The antibody Fv studied here covers a mostly helical patch, including a short loop, on a HigA-family addiction module antidote protein from Pseudomonadota (the sequence may be a single domain). All structures and outcomes come from computational prediction, and real binding may differ.

Target: MNKLSPVPPSEHLKEFLEEMGVTAYRLAKETGMPQTRIGDIINKGRSITADTAMRLGRFFGTTAQFWMNLQTSYDLKLASIKHGDDYAKITAIAA

Starting binder: VH: EVQLVESGGGLVQPGGSLRLSCAASGFTFSSFAMHWVRQAPGKGLEWVGWIELILGDIDYADSVKGRFTISADTSKNTAYLQMNSLRAEDTAVYYCARGLSIPAYWGQGTLVTVSS VL: DIQMTQSPSSLSASVGDRVTITCRASQDIDYNLAWYQQKPGKAPKLLIYSADILQSGVPSRFSGSGSGTDFTLTISSLQPEDFATYYCQQYGSTPFTFGQGTKVEIK

The predicted pose of the binder on its target:
Amino acid sequence: MNKLSPVPPSEHLKEFLEEMGVTAYRLAKETGMPQTRIGDIINKGRSITADTAMRLGRFFGTTAQFWMNLQTSYDLKLASIKHGDDYAKITAIAA
Amino acid sequence: EVQLVESGGGLVQPGGSLRLSCAASGFTFSSFAMHWVRQAPGKGLEWVGWIELILGDIDYADSVKGRFTISADTSKNTAYLQMNSLRAEDTAVYYCARGLSIPAYWGQGTLVTVSS
Amino acid sequence: DIQMTQSPSSLSASVGDRVTITCRASQDIDYNLAWYQQKPGKAPKLLIYSADILQSGVPSRFSGSGSGTDFTLTISSLQPEDFATYYCQQYGSTPFTFGQGTKVEIK
């Protein structure tokens, strides 16, 4: 991943699966998510929703918030890369 | 095999400083969080803080905030606990542990004694 | 900060007994509760995470239940090797506080 590309949550998910020796099939079975949802997250950039975050959190022993934070961090970095110049034109309202 | 080895414990006077190290092996260091947990003699477990390397989160228990600093050197697979302004109540066995949100794999601990 | 209260502080039981330890959180922590076993002179060992999921290698006589604020660790048939101190820990938000511990002694 180069410095201009933020790391999507799917890369972290793949890494956890690899480290723990867990297949995508087993993840789907143990979390009750369809294999197609797992595949879409891993391969097609599908966002991690609250339902997905709750299920991943239980399975991996994290909070659901951890997974939501991964997704939010990625989305904000991506927006900044894509539209940062547009955002920089916005003048702050006085505090 | 996951291995965590704490070092740097010892005797230090009140107001002094000490740096603990936690050398890690057997896993991808940057994919996890490193926790510090302490246990005063004859007492229960107290979470000291963590460094979570994925999101970059660092946080501390209130009892040590402002005095202790957690850091990591990913090139050495090592986490650190810098302890400053030490007090007698900081006397404890200090464990490092690997996890995501929970300390799942623990080292054997290093004793820190803060005494005149 | 979230306070964790364990009950009882200690108990004595015979081999074969069913042992129940409770843990109450001062705030709703969903399922974000872990249980640890610690024997004298040893580091703690994770038993259960996400309130009711057994860590790999933990005997099936250990079970967890609960969500929200009230949680239970059960040992269905106490064995001699279960003599230890047990801790709960919340990980819903930092600081990830521990309960004060429950010492289980074999009669």

HC and LC mark the binder's heavy and light chains, each numbered sequentially. Every variant is built on and compared with the incumbent, the best design so far.

How does the starting design respond to HC p.Phe32His, HC p.Leu55Asp and LC p.Gly92Lys?

Result: The variant is heavily disfavored by the calculation and is dropped. HC Phe32 originally rests against target Glu19, HC Leu55 against target Phe66, Asn69 and Leu70, and LC Gly92 grazes target Thr63. The variant cannot be placed reliably. Aspartate plausibly suits that largely hydrophobic pocket poorly, but any of the mutations could be responsible.

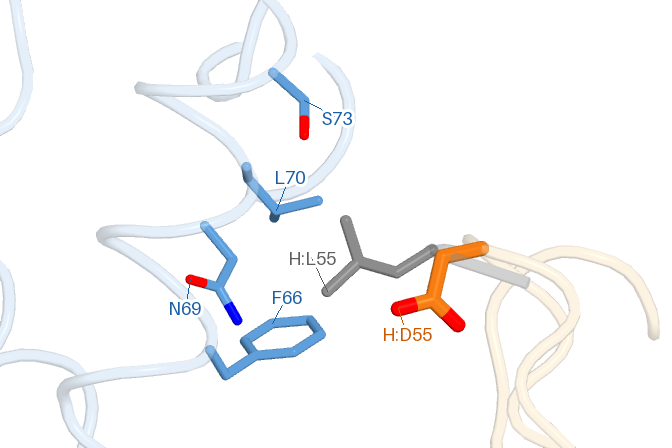
HC p.Leu55Asp beside target Phe66, Asn69 and Leu70, with the old side chain gray, the new one orange and target residues blue. Dashes in these pictures mark polar contacts in a single prediction; a bond that most other predictions lack is treated as absent in the text.

What follows from LC p.Ile53Arg with LC p.Tyr91Ser?

Result: The modelled interaction gets weaker, so the incumbent stays. Where LC Ile53 leans on target Arg58, arginine brings like charges together. The small LC Ser91 gives up tyrosine's contact with target Thr62 and only brushes Thr63. LC Ser50 also loses its backbone hydrogen bond to target Arg58. Repulsion, lost packing or both may contribute.

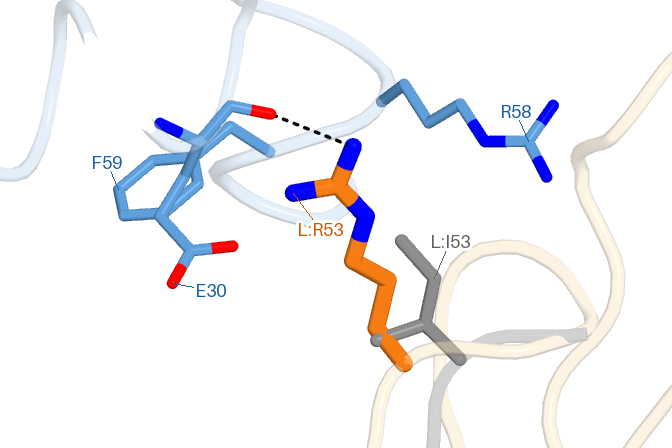
LC p.Ile53Arg near target Glu30, Arg58 and Phe59.

How does HC p.Leu100Phe fare alongside LC p.Ser50Lys?

Result: The pair underperforms badly in silico and is discarded. In the incumbent, HC Leu100 in CDR-H3 contacts target Phe16 and Thr62, while LC Ser50 in CDR-L2 hydrogen-bonds to target Arg58. No trustworthy pose emerges for the variant. A long, positive lysine beside that arginine is a reasonable suspect, though it is not tested alone.

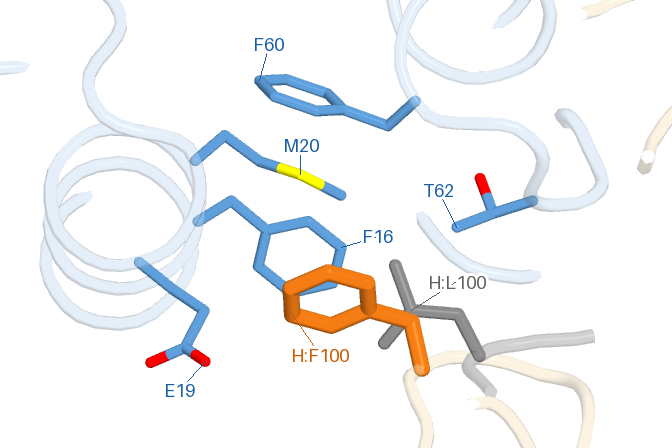
HC p.Leu100Phe among target Phe16, Met20, Phe60 and Thr62.

What is the effect of HC p.Ser101His with LC p.Tyr31Trp?

Result: This variant is superior by the score and becomes the incumbent. HC Ser101 touches only target Thr62, whereas histidine also reaches Thr63 and Phe66 and hydrogen-bonds to the Thr63 backbone. LC Trp31 gives up tyrosine's hydrogen bonds to the backbone of target Met54 and Arg58, lying against those residues instead. Broader contact from the larger side chains may explain the gain.

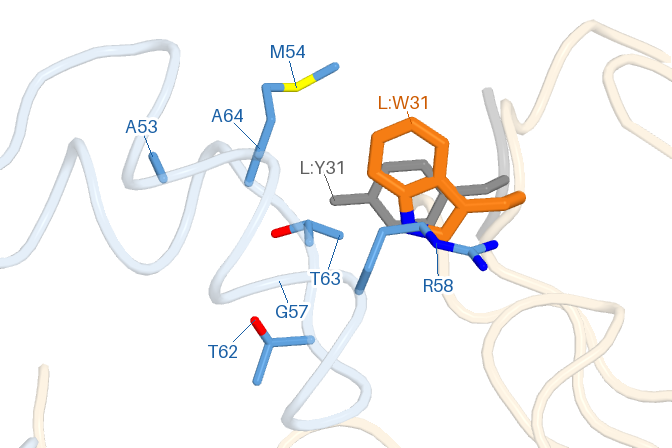
LC p.Tyr31Trp beside target Met54, Gly57 and Arg58.

What happens with HC p.Gly26Trp, HC p.Leu100Gly and LC p.Ile53Val?

Result: The combination is predicted to be very harmful and is not kept. None of the new residues holds a lasting contact. Glycine removes the HC Leu100 side chain from target Phe16 and Thr62, the shorter LC Val53 leaves target Arg58, and HC Trp26 loses glycine's faint touch on target Glu19. Stripping away hydrophobic packing is a likely cost.

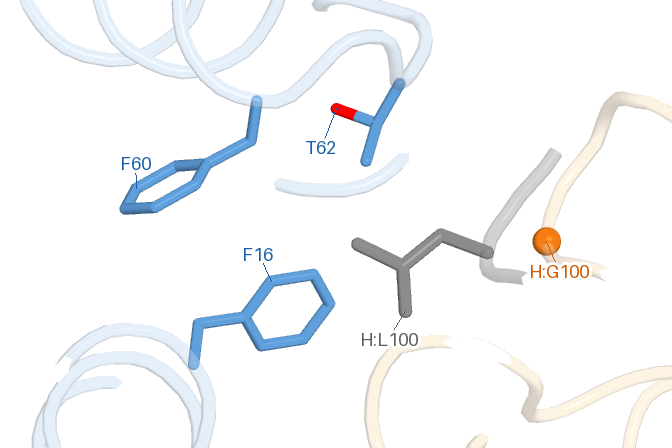
HC p.Leu100Gly near target Phe16, Phe60 and Thr62.

Where do HC p.Leu55Ile, LC p.Asp30Gly and LC p.Ile53Arg leave the design?

Result: The set is predicted to be harmless but no real help, and the incumbent remains. HC Ile55 keeps leucine's contacts with target Phe66 and Leu70 but not Asn69. LC position 30 stays off the interface. LC Arg53 again brings positive charge near target Arg58, yet now also lies against it, so this charge pairing can evidently be tolerated.

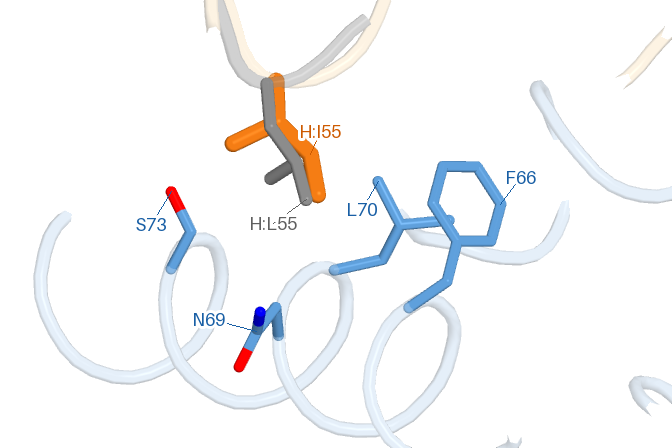
HC p.Leu55Ile beside target Phe66, Asn69 and Leu70.

What do HC p.Phe27Tyr and LC p.Tyr49Val do together?

Result: They are far inferior by the score, and neither is retained. HC Phe27 only skims target Glu19, but the framework residue LC Tyr49 hydrogen-bonds to the backbone of target Phe59 and covers Gly61. The variant's placement is uncertain. Valine has neither tyrosine's reach nor its hydroxyl, making it the likelier cause.

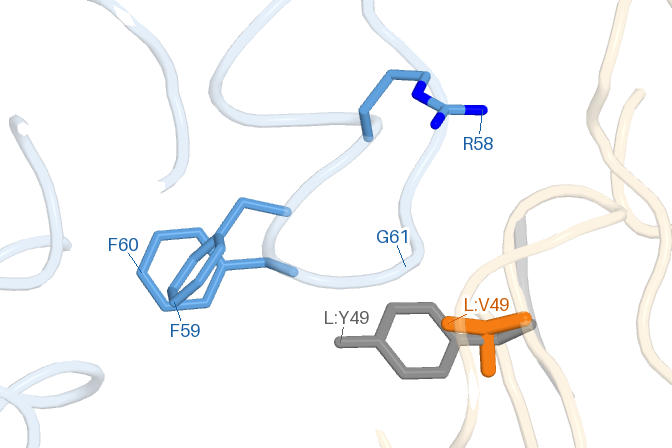
LC p.Tyr49Val near target Phe59 and Gly61, with the variant laid onto the earlier design's pose.

How does the calculation treat HC p.Leu55Tyr with HC p.Leu100Ile?

Result: The modelled interaction is essentially unchanged, so the incumbent stands. HC Tyr55 adds hydrogen bonds to the backbone of target Phe66, Asn69 and Leu70. HC Ile100 keeps target Phe16 and trades Thr62 for the hydrophobic Met20 and Phe60. Meanwhile HC His101 loses its hold on target Thr63, so gains and losses may cancel.

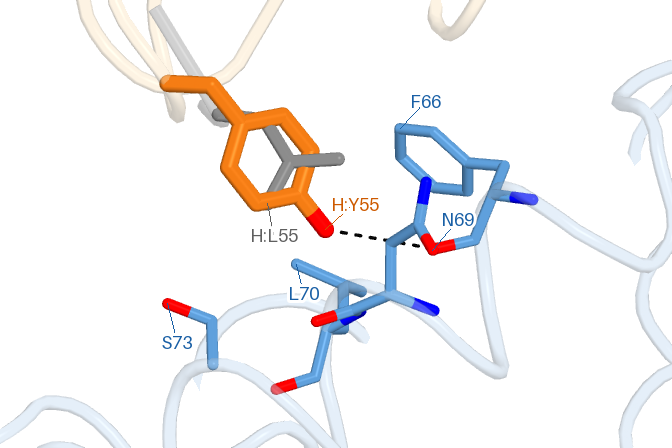
HC p.Leu55Tyr beside target Phe66, Asn69 and Leu70.

What comes of pairing HC p.Leu55Ile with LC p.Ser50Leu?

Result: The calculation strongly disfavors this variant, which is set aside. It yields no dependable pose. Since HC Ile55 was tolerated earlier beside target Phe66 and Leu70, suspicion falls on LC Leu50. It lacks the hydroxyl that serine offers to the backbone of target Arg58, and may crowd the site.

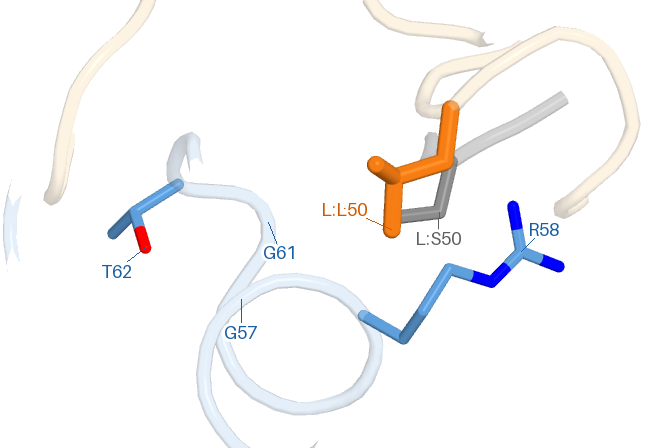
LC p.Ser50Leu near target Gly57, Arg58 and Gly61.

How do HC p.Thr28Leu and LC p.Ser50Met perform?

Result: They underperform in silico by a wide margin and are dropped. LC Met50 keeps its own backbone hydrogen bond to target Arg58 and reaches Gly61, but loses serine's bond to the Arg58 backbone. HC Leu28 loses threonine's light contact with target Glu19, and HC Ser31 stops bonding to target Glu15. The added nonpolar contact apparently cannot replace these polar links.

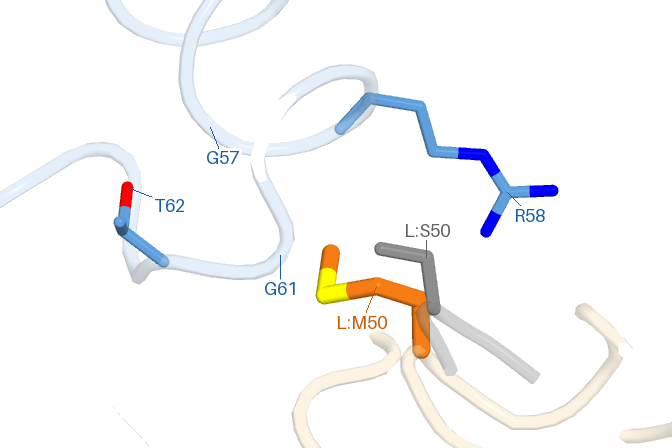
LC p.Ser50Met near target Gly57, Arg58 and Gly61.

What if HC p.Leu55Tyr is combined with LC p.Gly92Asp?

Result: The modelled interaction gets much weaker, leaving the incumbent in place. The variant has no reliable pose. HC Tyr55 was accommodated earlier by target Asn69 and Leu70, which points toward LC Asp92. Glycine there only just meets target Thr63, so contacts explain little; CDR-L3 may need its small size or flexibility.

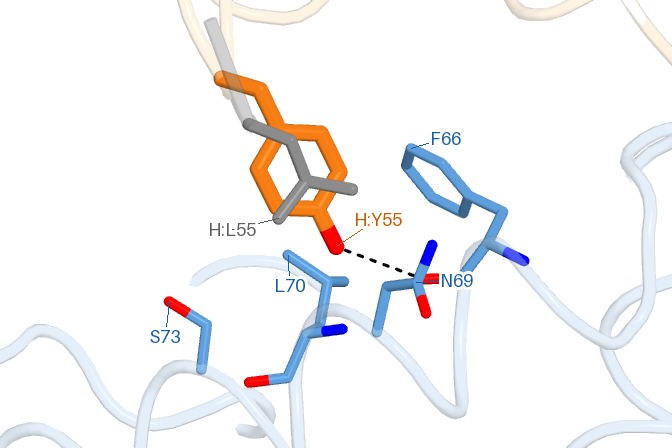
HC p.Leu55Tyr next to target Phe66, Asn69 and Leu70.

What is predicted for HC p.Leu55Trp, LC p.Asn32Tyr and LC p.Asp52Gln?

Result: The trio is predicted to be harmful and is not carried forward. HC Trp55 leaves target Phe66 and reaches Ser73. LC Tyr32 keeps asparagine's contact with target Thr63 and adds a hydrogen bond to the Ala64 backbone, while HC His101 loses Thr63. Neutral LC Gln52 still touches target Arg58 but forfeits aspartate's salt bridge, one plausible cost among several.

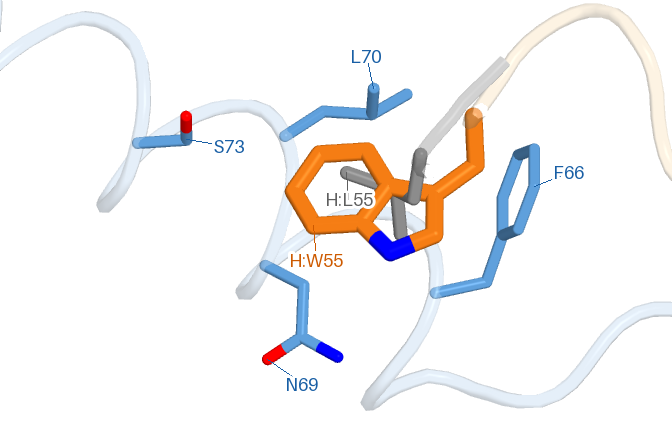
HC p.Leu55Trp beside target Phe66, Asn69, Leu70 and Ser73.

How does the design respond to HC p.Ser31Leu with HC p.Ile102Val?

Result: The variant outperforms the incumbent in silico and replaces it. HC Ser31 offers a hydrogen bond to target Glu15, whereas leucine lies along Glu15, Phe16 and Glu19. HC Val102 touches target Gly61 just as isoleucine does, and HC Phe32 gains target Met20. Wider coverage of this helix, probably including the glutamates' nonpolar stems, may account for the improvement.

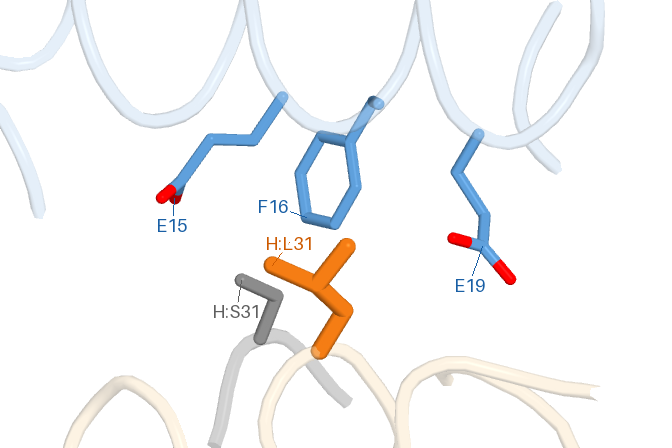
HC p.Ser31Leu beside target Glu15, Phe16 and Glu19.

What follows from HC p.Phe27His with LC p.Asn32Arg?

Result: The pair is markedly inferior by the score and is discarded. LC Arg32 contacts target Thr63 as asparagine does, and HC His27 loses only a marginal touch on target Glu19. Nearby, however, HC Thr28 loses its backbone hydrogen bond to target Glu19, and LC Trp31 slips off target Met54. The mutations may act indirectly by disturbing their loops.

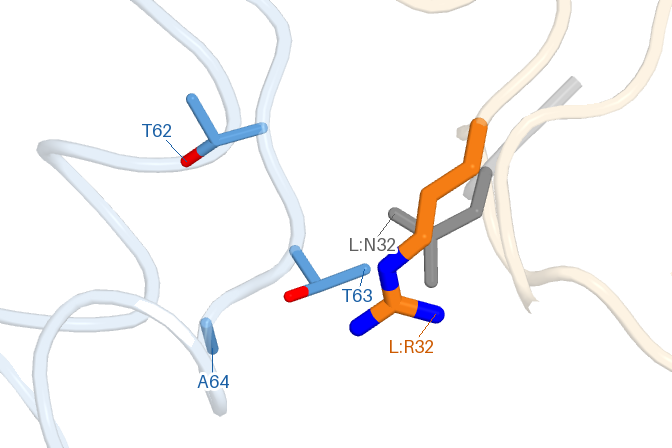
LC p.Asn32Arg near target Thr62, Thr63 and Ala64.

What do HC p.Ser30Arg, HC p.Leu100Phe and HC p.His101Thr do together?

Result: The calculation favors this variant, making it the incumbent. HC Arg30 forms a salt bridge with target Glu15, where serine has no stable contact. HC Phe100 exchanges target Thr62 for Met20 and Phe60 while keeping Phe16. HC Thr101 gives up histidine's reach to target Thr63 and Phe66, but both it and HC Val102 now hydrogen-bond, backbone to backbone, with target Gly61. Credit cannot be divided, though the result suggests that lysine caused the earlier setback with HC Phe100.

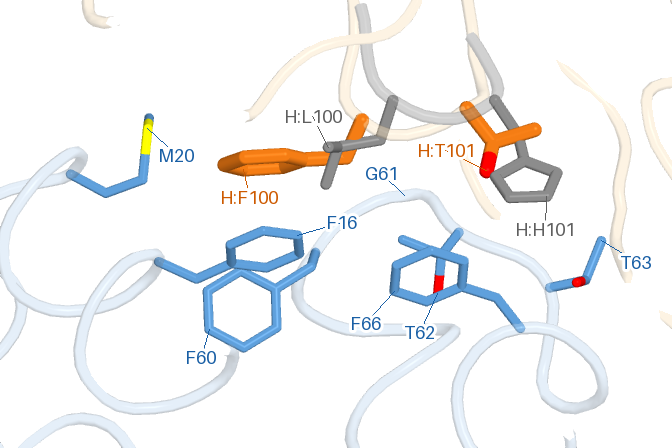
HC p.Leu100Phe and HC p.His101Thr among target Phe16, Met20, Phe60, Gly61 and Thr62.

This last variant is the best overall, far superior to the start by the score and with a confidently predicted interface. It carries HC p.Ser30Arg, p.Ser31Leu, p.Leu100Phe, p.Ser101Thr and p.Ile102Val, plus LC p.Tyr31Trp.

Final binder: VH: EVQLVESGGGLVQPGGSLRLSCAASGFTFRLFAMHWVRQAPGKGLEWVGWIELILGDIDYADSVKGRFTISADTSKNTAYLQMNSLRAEDTAVYYCARGFTVPAYWGQGTLVTVSS VL: DIQMTQSPSSLSASVGDRVTITCRASQDIDWNLAWYQQKPGKAPKLLIYSADILQSGVPSRFSGSGSGTDFTLTISSLQPEDFATYYCQQYGSTPFTFGQGTKVEIK

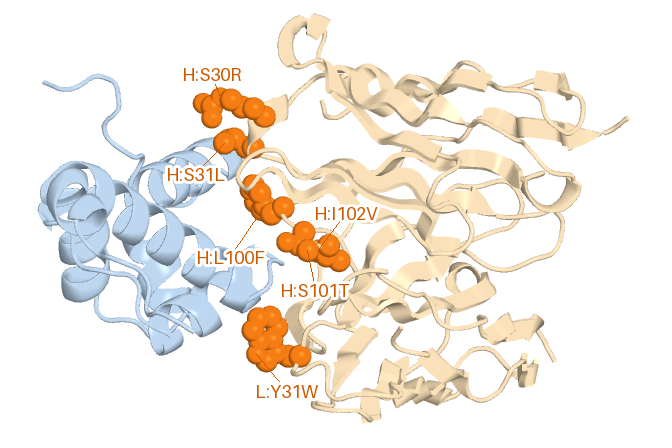
The final complex, with the target pale blue, the binder pale orange and side chains that differ from the start as orange spheres.

For this target, the predictions favor hydrophobic packing framed by polar anchors. Target Phe16, Met20 and Phe60 suit a large hydrophobic residue at HC 100, and the adjoining CDR-H3 backbone pairs with target Gly61. Along target Glu15 and Glu19, the favored arrangement is HC Thr28 for hydrogen bonding, Arg30 for charge and Leu31 for packing. Target Phe66 and Leu70 accept leucine at HC 55, with isoleucine or tyrosine tolerable.

Around target Arg58, the predictions favor a broad aromatic at LC 31, a small hydroxyl at LC 50 and a negative charge at LC 52, with LC Tyr49 bonding to the neighboring target Phe59 backbone. Although these mutations are never tested singly, the calculations advise against enlarging LC Ser50, shrinking LC Tyr49 or HC Leu100, charging HC 55 or LC 92, and replacing HC Phe27 or LC Asn32.